The target was a bacterial N-acetyltransferase domain-containing protein, and the binder was a nanobody.

Target sequence: MKSSKLKSLSRISTRSVYSGVAEVSIYIKQTERNKGIGKLLMSELIDLSEKNGFWTLQAGIFPENISSLKLHIKFGFREVGRREKLGKMNDQWRDDLLLERRSKLFN

Starting nanobody sequence: EVQLVESGGGVVQPGGSLRLSCVASRIDFDDSVIAWYRQTPGNQRDWLATITAEGGALYADSVKGRFTVSRDNAKNTVYLQMNSLRPEDTALYYCRDQIGDYWGQGTLVTVSS

Predicted complex (target, then binder):
């Protein structure tokens, strides 16, 4: 296991039409969830994304990761779809829930 | 409907202090994430500070050490204490409910000699 917390923001495409779409990732160990650290990290990612001109955020989340799903939904991500066996981890196929958040600042 | 109302803005000399208030209604304040931003004409809104209902806080580097965010859950209010104010702190200050993505109308702070 890497760091006890991690966040990332990456463009999903080099095509200019999708220049404002980014993928986000947030990871926090269960034992590190003090003072709403997940909420702070998500808040920071949203602020950073808006500052850098990203009008849409995407997240791919394992359906079993209930805490991450709740966090993303709380911040206005909506479930777009379930991608069957998209990932492979420890020789096991994993479905991926695709979530998206559209910023109200970019109209 | 959700409403956020900022107050406490005004004119102050460089080096002075102000405390801004953000009163929120019709949100789940006890599970809220409230942030402060500021905006100058022709520019994007700049994030300043964020506070969770649990008391966690995060600050932009530009204001760390000078600004302090706090909250009073009994009054559904978040405060921004601004110390050692500089002319470049002159801006319209907004609070935002980041979970519901609602904004207040802003309160003007002018720091001038």
């Amino acid at each position: 296991m890497k760091s006890s917390k991690l966040k990332s923001l990456s463009r999903i495409s080099t095509r200019s039409v999708y220049s404002g779409v980014a993928e986000v990732s947030i990871y926090i160990k269960q034992t590190e969830r003090n003072k709403g650290i997940g909420k702070l990290l998500m808040s920071e990612l949203i602020d950073l994304s808006e500052k850098n001109g990203f009008w849409t955020l995407q997240a791919g989340i394992f359906p079993e990761n209930i805490s991450s799903l709740k966090l993303h939904i709380k911040f206005g991500f909506r479930e777009v779809g379930r991608r069957e066996k998209l990932g492979k981890m420890n020789d096991q196929w994993r479905d991926d829930l695709l979530l998206e958040r559209r910023s109200k600042l970019f109209n | 409907e959700v409403q956020l109302v900022e107050s406490g803005g005004g004119v102050v000399q460089p080096g002075g202090s102000l405390r801004l208030s953000c009163v929120a209604s019709r949100i789940d304040f006890d599970d809220s994430v409230i942030a402060w931003y500021r905006q100058t004409p022709g520019n994007q809104r700049d994030w300043l500070a964020t506070i969770t209902a649990e008391g966690g806080a995060l600050y932009a580097d530009s204001v760390k050490g000078r600004f302090t965010v706090s909250r009073d859950n009994a009054k559904n209010t978040v405060y921004l204490q601004m110390n050692s104010l500089r002319p470049e702190d002159t801006a319209l200050y907004y609070c935002r409910d980041q979970i519901g993505d609602y904004w207040g109308q802003g309160t003007l702070v002018t720091v001038s000699s």

The target site centred on a helix running from basic K39, past hydrophobic L40, to acidic E44, D47 and E50. Around it lay loop residues K35 and G36, helical K74 and F75, and strand residue R101. Numbering is sequential along each chain, with no antibody scheme applied. Every structure and binding outcome here came from computation, not experiment.

## Candidate 1: D31L, V33I and R96G

In the binder's CDR1, D31 formed salt bridges with target K39 and K74, while V33 rested against target K39 and F75. In CDR3, R96 paired with target D47 and E50. Replacing them together was predicted to diminish binding sharply. No reliable pose emerged; lost charge pairing was a plausible cause, but no single replacement could be blamed.

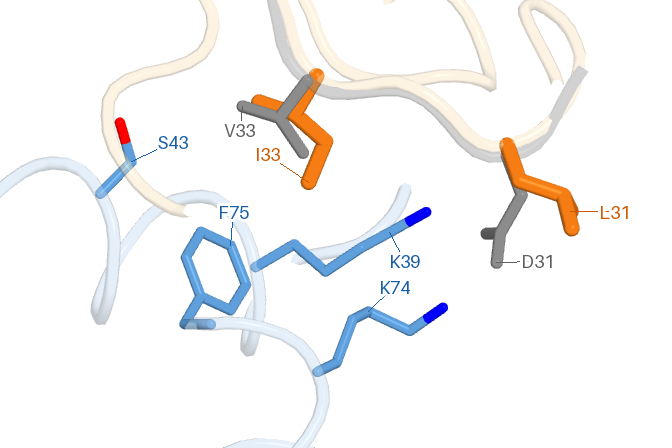
V33I and D31L overlaid on the earlier pose near target K39, K74 and F75, with old side chains gray, new ones orange and target residues blue. Each close-up shows one of several predicted models, with close polar atoms joined by dashes; only those that persist from model to model count as bonds in the text.

## Candidate 2: E54Y

E54, in CDR2, lay against target K35 and G36 and formed a salt bridge with K39. Tyrosine was predicted to diminish binding greatly, leaving the pose uncertain. A bulky, neutral ring probably suited this lysine-rich spot poorly.

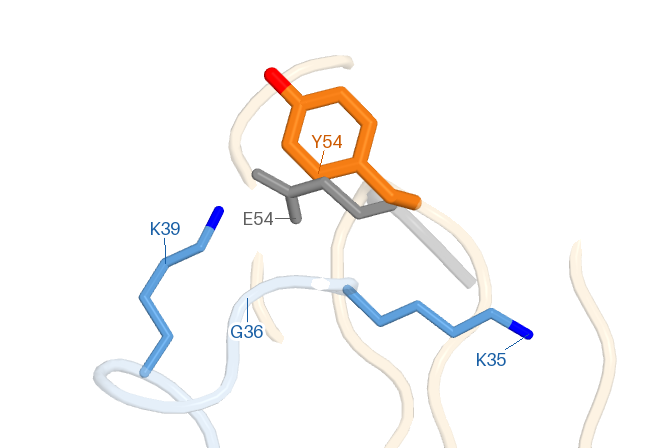
E54Y overlaid on the earlier pose beside target K35, G36 and K39.

## Candidate 3: D31E

This replacement lengthened the acid that bridged target K39 and K74. Predicted binding was essentially unchanged. Glutamate kept those bridges, suggesting that charge mattered more than reach, and binder Q44 gained a hydrogen bond to the backbone of target K51.

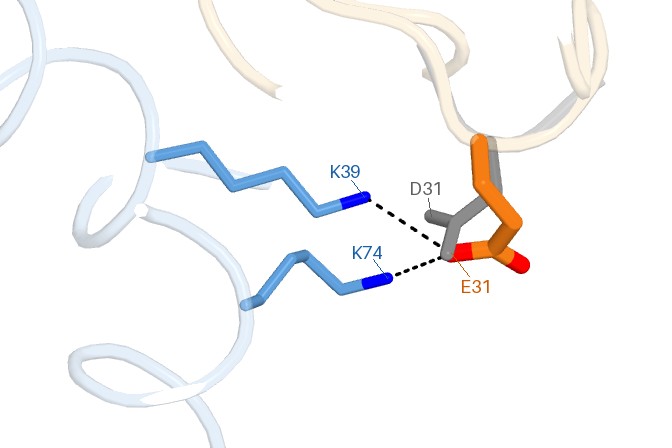
D31E with target K39 and K74.

## Candidate 4: R96D

Binder R96, paired with target D47 and E50 but close to the like charge of target R101, became an acid. A large drop in binding was predicted, and the starting design remained the running best. No dependable pose was found, presumably because aspartate would repel the acids that arginine had attracted.

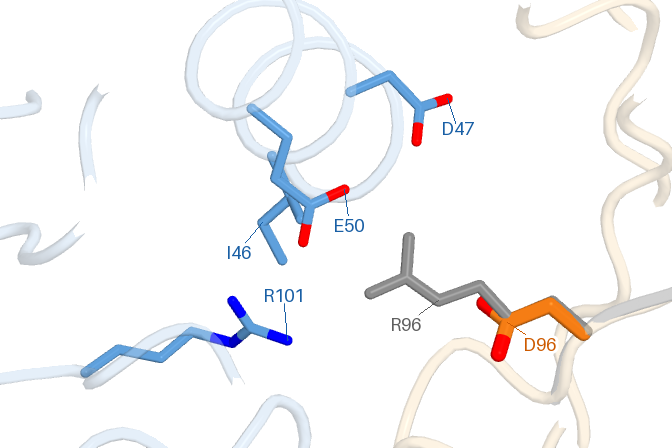
R96D overlaid on the earlier pose near target D47, E50 and R101.

## Candidate 5: G100D

G100, in CDR3, hydrogen-bonded to target K104 through its backbone. Aspartate left predicted binding about level. That bond, which needs no particular side chain, persisted, and binder T50 gained another to target S43.

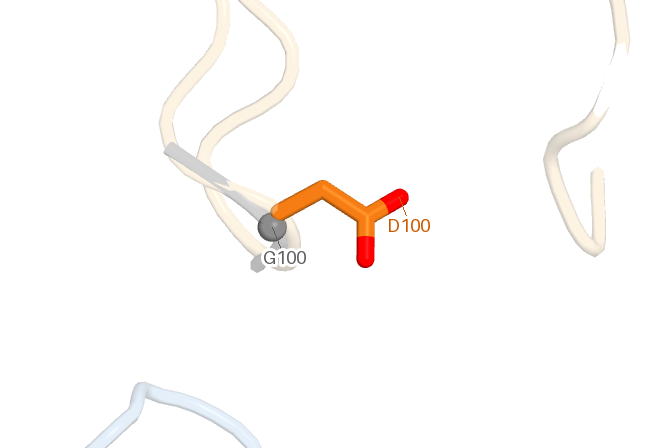
G100D, with no target residue close enough to draw.

## Candidate 6: T52V

In CDR2, T52 hydrogen-bonded to the backbone of target K35 and leaned on L40. Valine was predicted to boost binding, and this candidate became the running best. V52 gave up the hydrogen bond but nestled against target K39 and L40. A methyl in place of the hydroxyl likely better matched the leucine and the lysine's aliphatic stem.

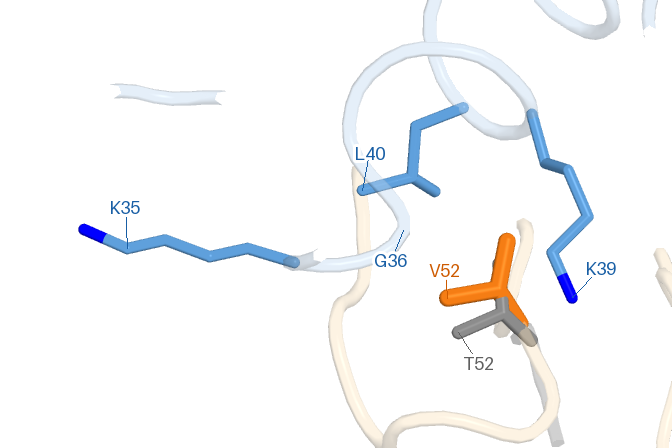
T52V among target K35, G36, K39 and L40.

## Candidate 7: G56I

G56, also in CDR2, only grazed target L40. Isoleucine made no appreciable difference to predicted binding and was not retained. It merely brushed target I37 and L40, apparently burying too little surface to matter.

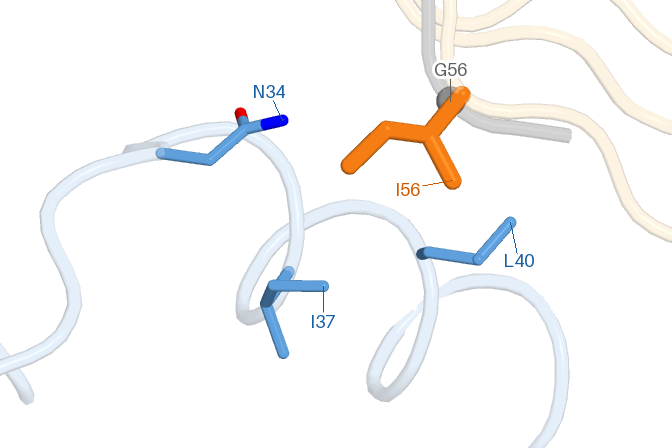
G56I near target N34, I37 and L40.

## Candidate 8: R96N, I99P and G100Y

In the running best, binder R96 paired with target E50, I99 sat against target K74 and F75, and G100 skimmed target K104. The combined replacements were predicted to diminish binding severely. The complex could not be modelled with confidence. Lost charge, a proline-constrained loop or tyrosine's bulk could each have contributed.

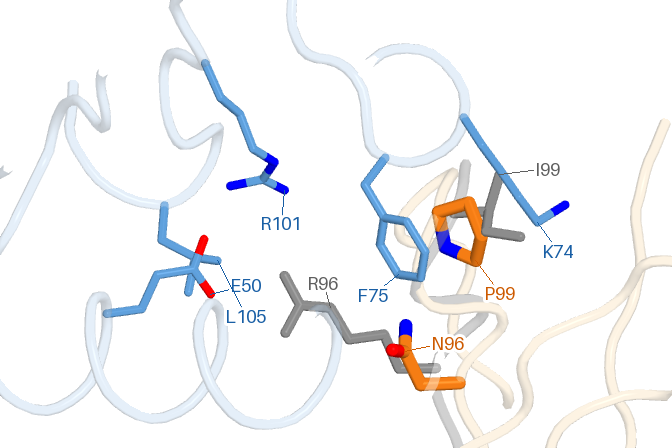
I99P and R96N with target E50, K74, F75 and R101.

## Candidate 9: D101R

Binder D101, in CDR3, formed a salt bridge with target R101 and contacted K104. Reversing its charge was predicted to boost binding, so D101R joined T52V in the running best. The new arginine bridged target D47 and E50, which seemingly outweighed its proximity to target R101. Meanwhile, binder R96 lost its bridge to target E50, and binder W47 and L58 lost packing against target D47 and E44, respectively.

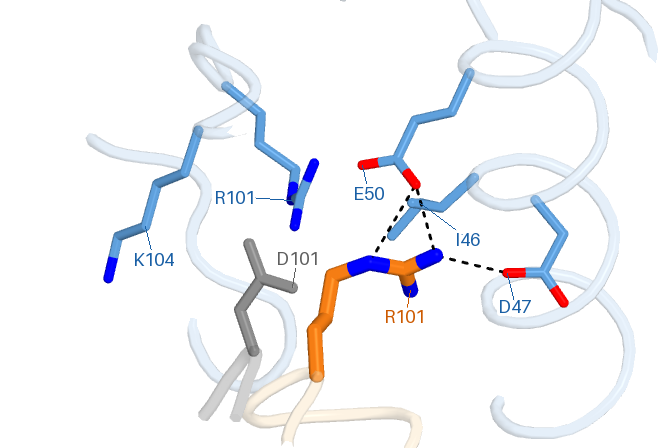
D101R near target D47, E50, R101 and K104.

## Candidate 10: V33I, T50R and E54A

Binder V33 contacted target K39, T50 in CDR2 contacted L40, and E54 lay along K35 and G36 while pairing with K39. Together, the replacements were predicted to diminish binding markedly, and no credible pose resulted. Removing the acid or crowding L40 with arginine might explain this, though neither was isolated.

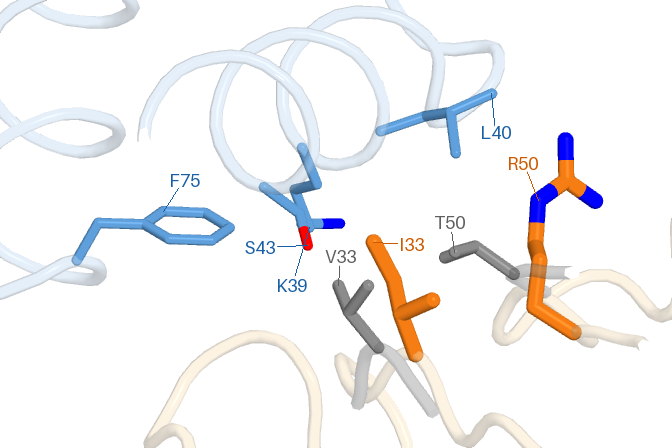
V33I and T50R with target K39, L40, S43 and F75.

## Candidate 11: D31G

Binder D31 bridged target K39 and K74 and also lay against K74. Removing its side chain was predicted to diminish binding. Glycine offered only a backbone hydrogen bond to K74. Given that glutamate had been tolerated, the missing negative charge was the likely cause.

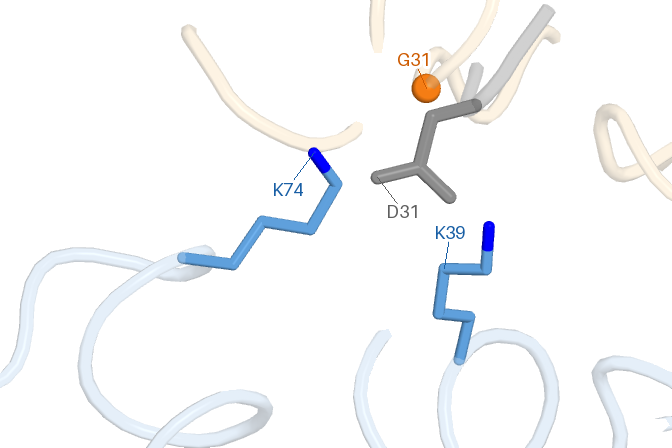
D31G beside target K39 and K74.

## Candidate 12: A53G, G56I and I99V

In CDR2, A53 and G56 made glancing contact with target K39 and L40, respectively, while I99 in CDR3 rested on target K74 and F75. This set was predicted to boost binding and was carried into the running best.

G53 remained marginal, V99 kept isoleucine's partners, and I56 now settled against target I37 and L40. Binder D31 gained a backbone hydrogen bond to target K74, while L58 loosened from target L40. Better hydrophobic packing may have helped, but G56I alone had been neutral in an earlier background, so credit could not be assigned.

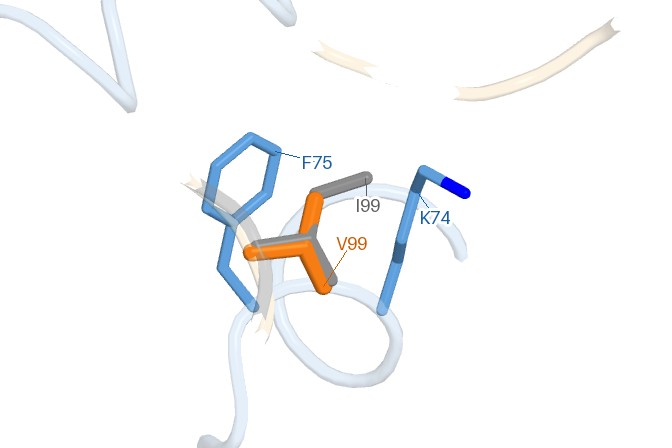
I99V against target K74 and F75.

## Candidate 13: R101L

Binder R101, bridging target D47 and E50, became leucine. The prediction was for diminished binding. Leucine scarcely reached target E50 and R101. Since arginine had also outperformed aspartate, pairing with the acidic patch probably explained its advantage.

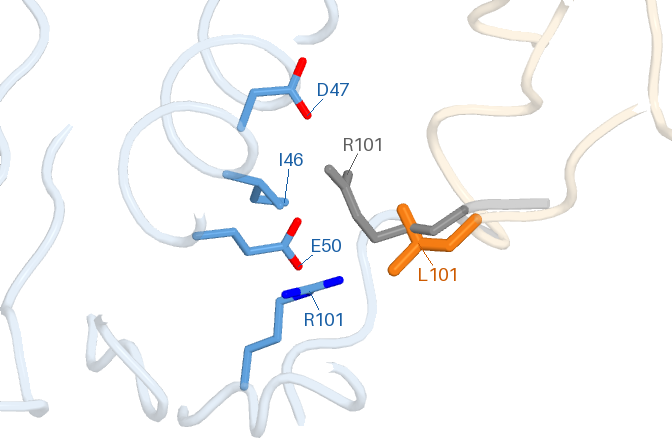
Binder R101L near target D47, E50 and R101.

## Candidate 14: A57T

A57, in CDR2, had only slight contact with target L40. Threonine was predicted to diminish binding. Its contact with L40 was similarly faint, so the contacts did not explain the loss.

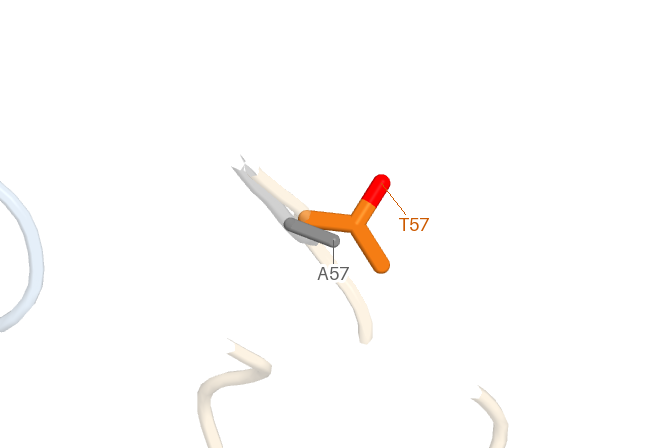
A57T, with no target residue near enough to show.

## Candidate 15: L58S, Q98N and G100N

L58, in CDR2, brushed target L40 and E44. In CDR3, Q98 hydrogen-bonded to target S43 and D47, and G100 had no consistent partner. Predicted binding held roughly steady, and the running best stood. S58 contacted L40 and hydrogen-bonded to E44, the shorter N98 bonded only to S43, and N100 remained unengaged. Gains and losses may have cancelled.

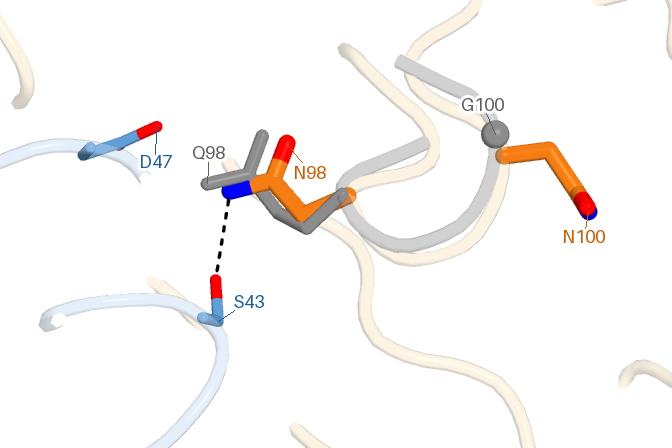
Q98N and G100N with target S43 and D47.

## Candidate 16: V52T

Binder V52, seated against target G36, K39 and L40, reverted to threonine. This was predicted to diminish binding substantially. T52 kept G36 and L40 but lost K39, without regaining its original hydrogen bond. Binder D31 gained packing on target K74, while Q98 lost its bond to target D47. The result again suggested a preference for a nonpolar side chain at position 52.

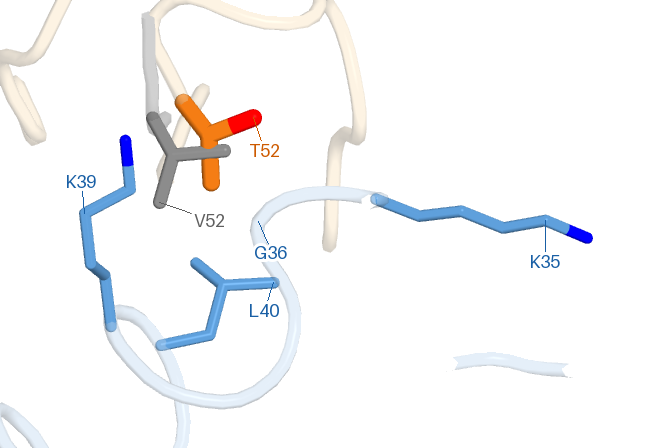
V52T among target K35, G36, K39 and L40.

## The overall best design

Candidate 12 was the best overall, carrying T52V, A53G, G56I, I99V and D101R. It had a confidently modelled interface and was predicted to bind far better than the starting nanobody.

Final sequence: EVQLVESGGGVVQPGGSLRLSCVASRIDFDDSVIAWYRQTPGNQRDWLATIVGEGIALYADSVKGRFTVSRDNAKNTVYLQMNSLRPEDTALYYCRDQVGRYWGQGTLVTVSS

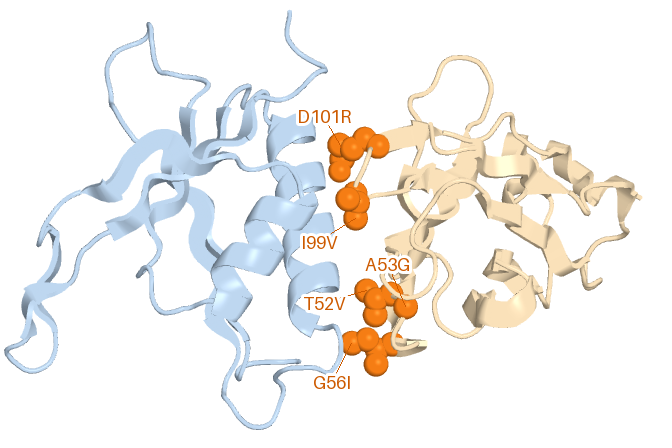
The final complex, with the target pale blue, the binder pale orange and side chains differing from the start as orange spheres.

## What the target wanted from a binder

The predictions favored complementary charges on either side of a hydrophobic centre. Target K39 and K74 called for an acid at binder position 31, either aspartate or glutamate, with E54 also pairing with K39. Target D47 and E50 called for arginines at binder positions 96 and 101, supported by hydrogen bonds to D47 from framework Y37 and from Q98.

Between these regions, the predictions favored valine over threonine at binder position 52, against target G36, K39 and L40. Binder I56 covered target I37 and L40, and V99 covered K74 and F75, although their individual benefits were unproven. Position 100 tolerated aspartate.

The predictions argued against removing the acid at binder position 31, replacing E54 with tyrosine, placing threonine at 52 or 57, or giving up either arginine that faced the target's acidic patch.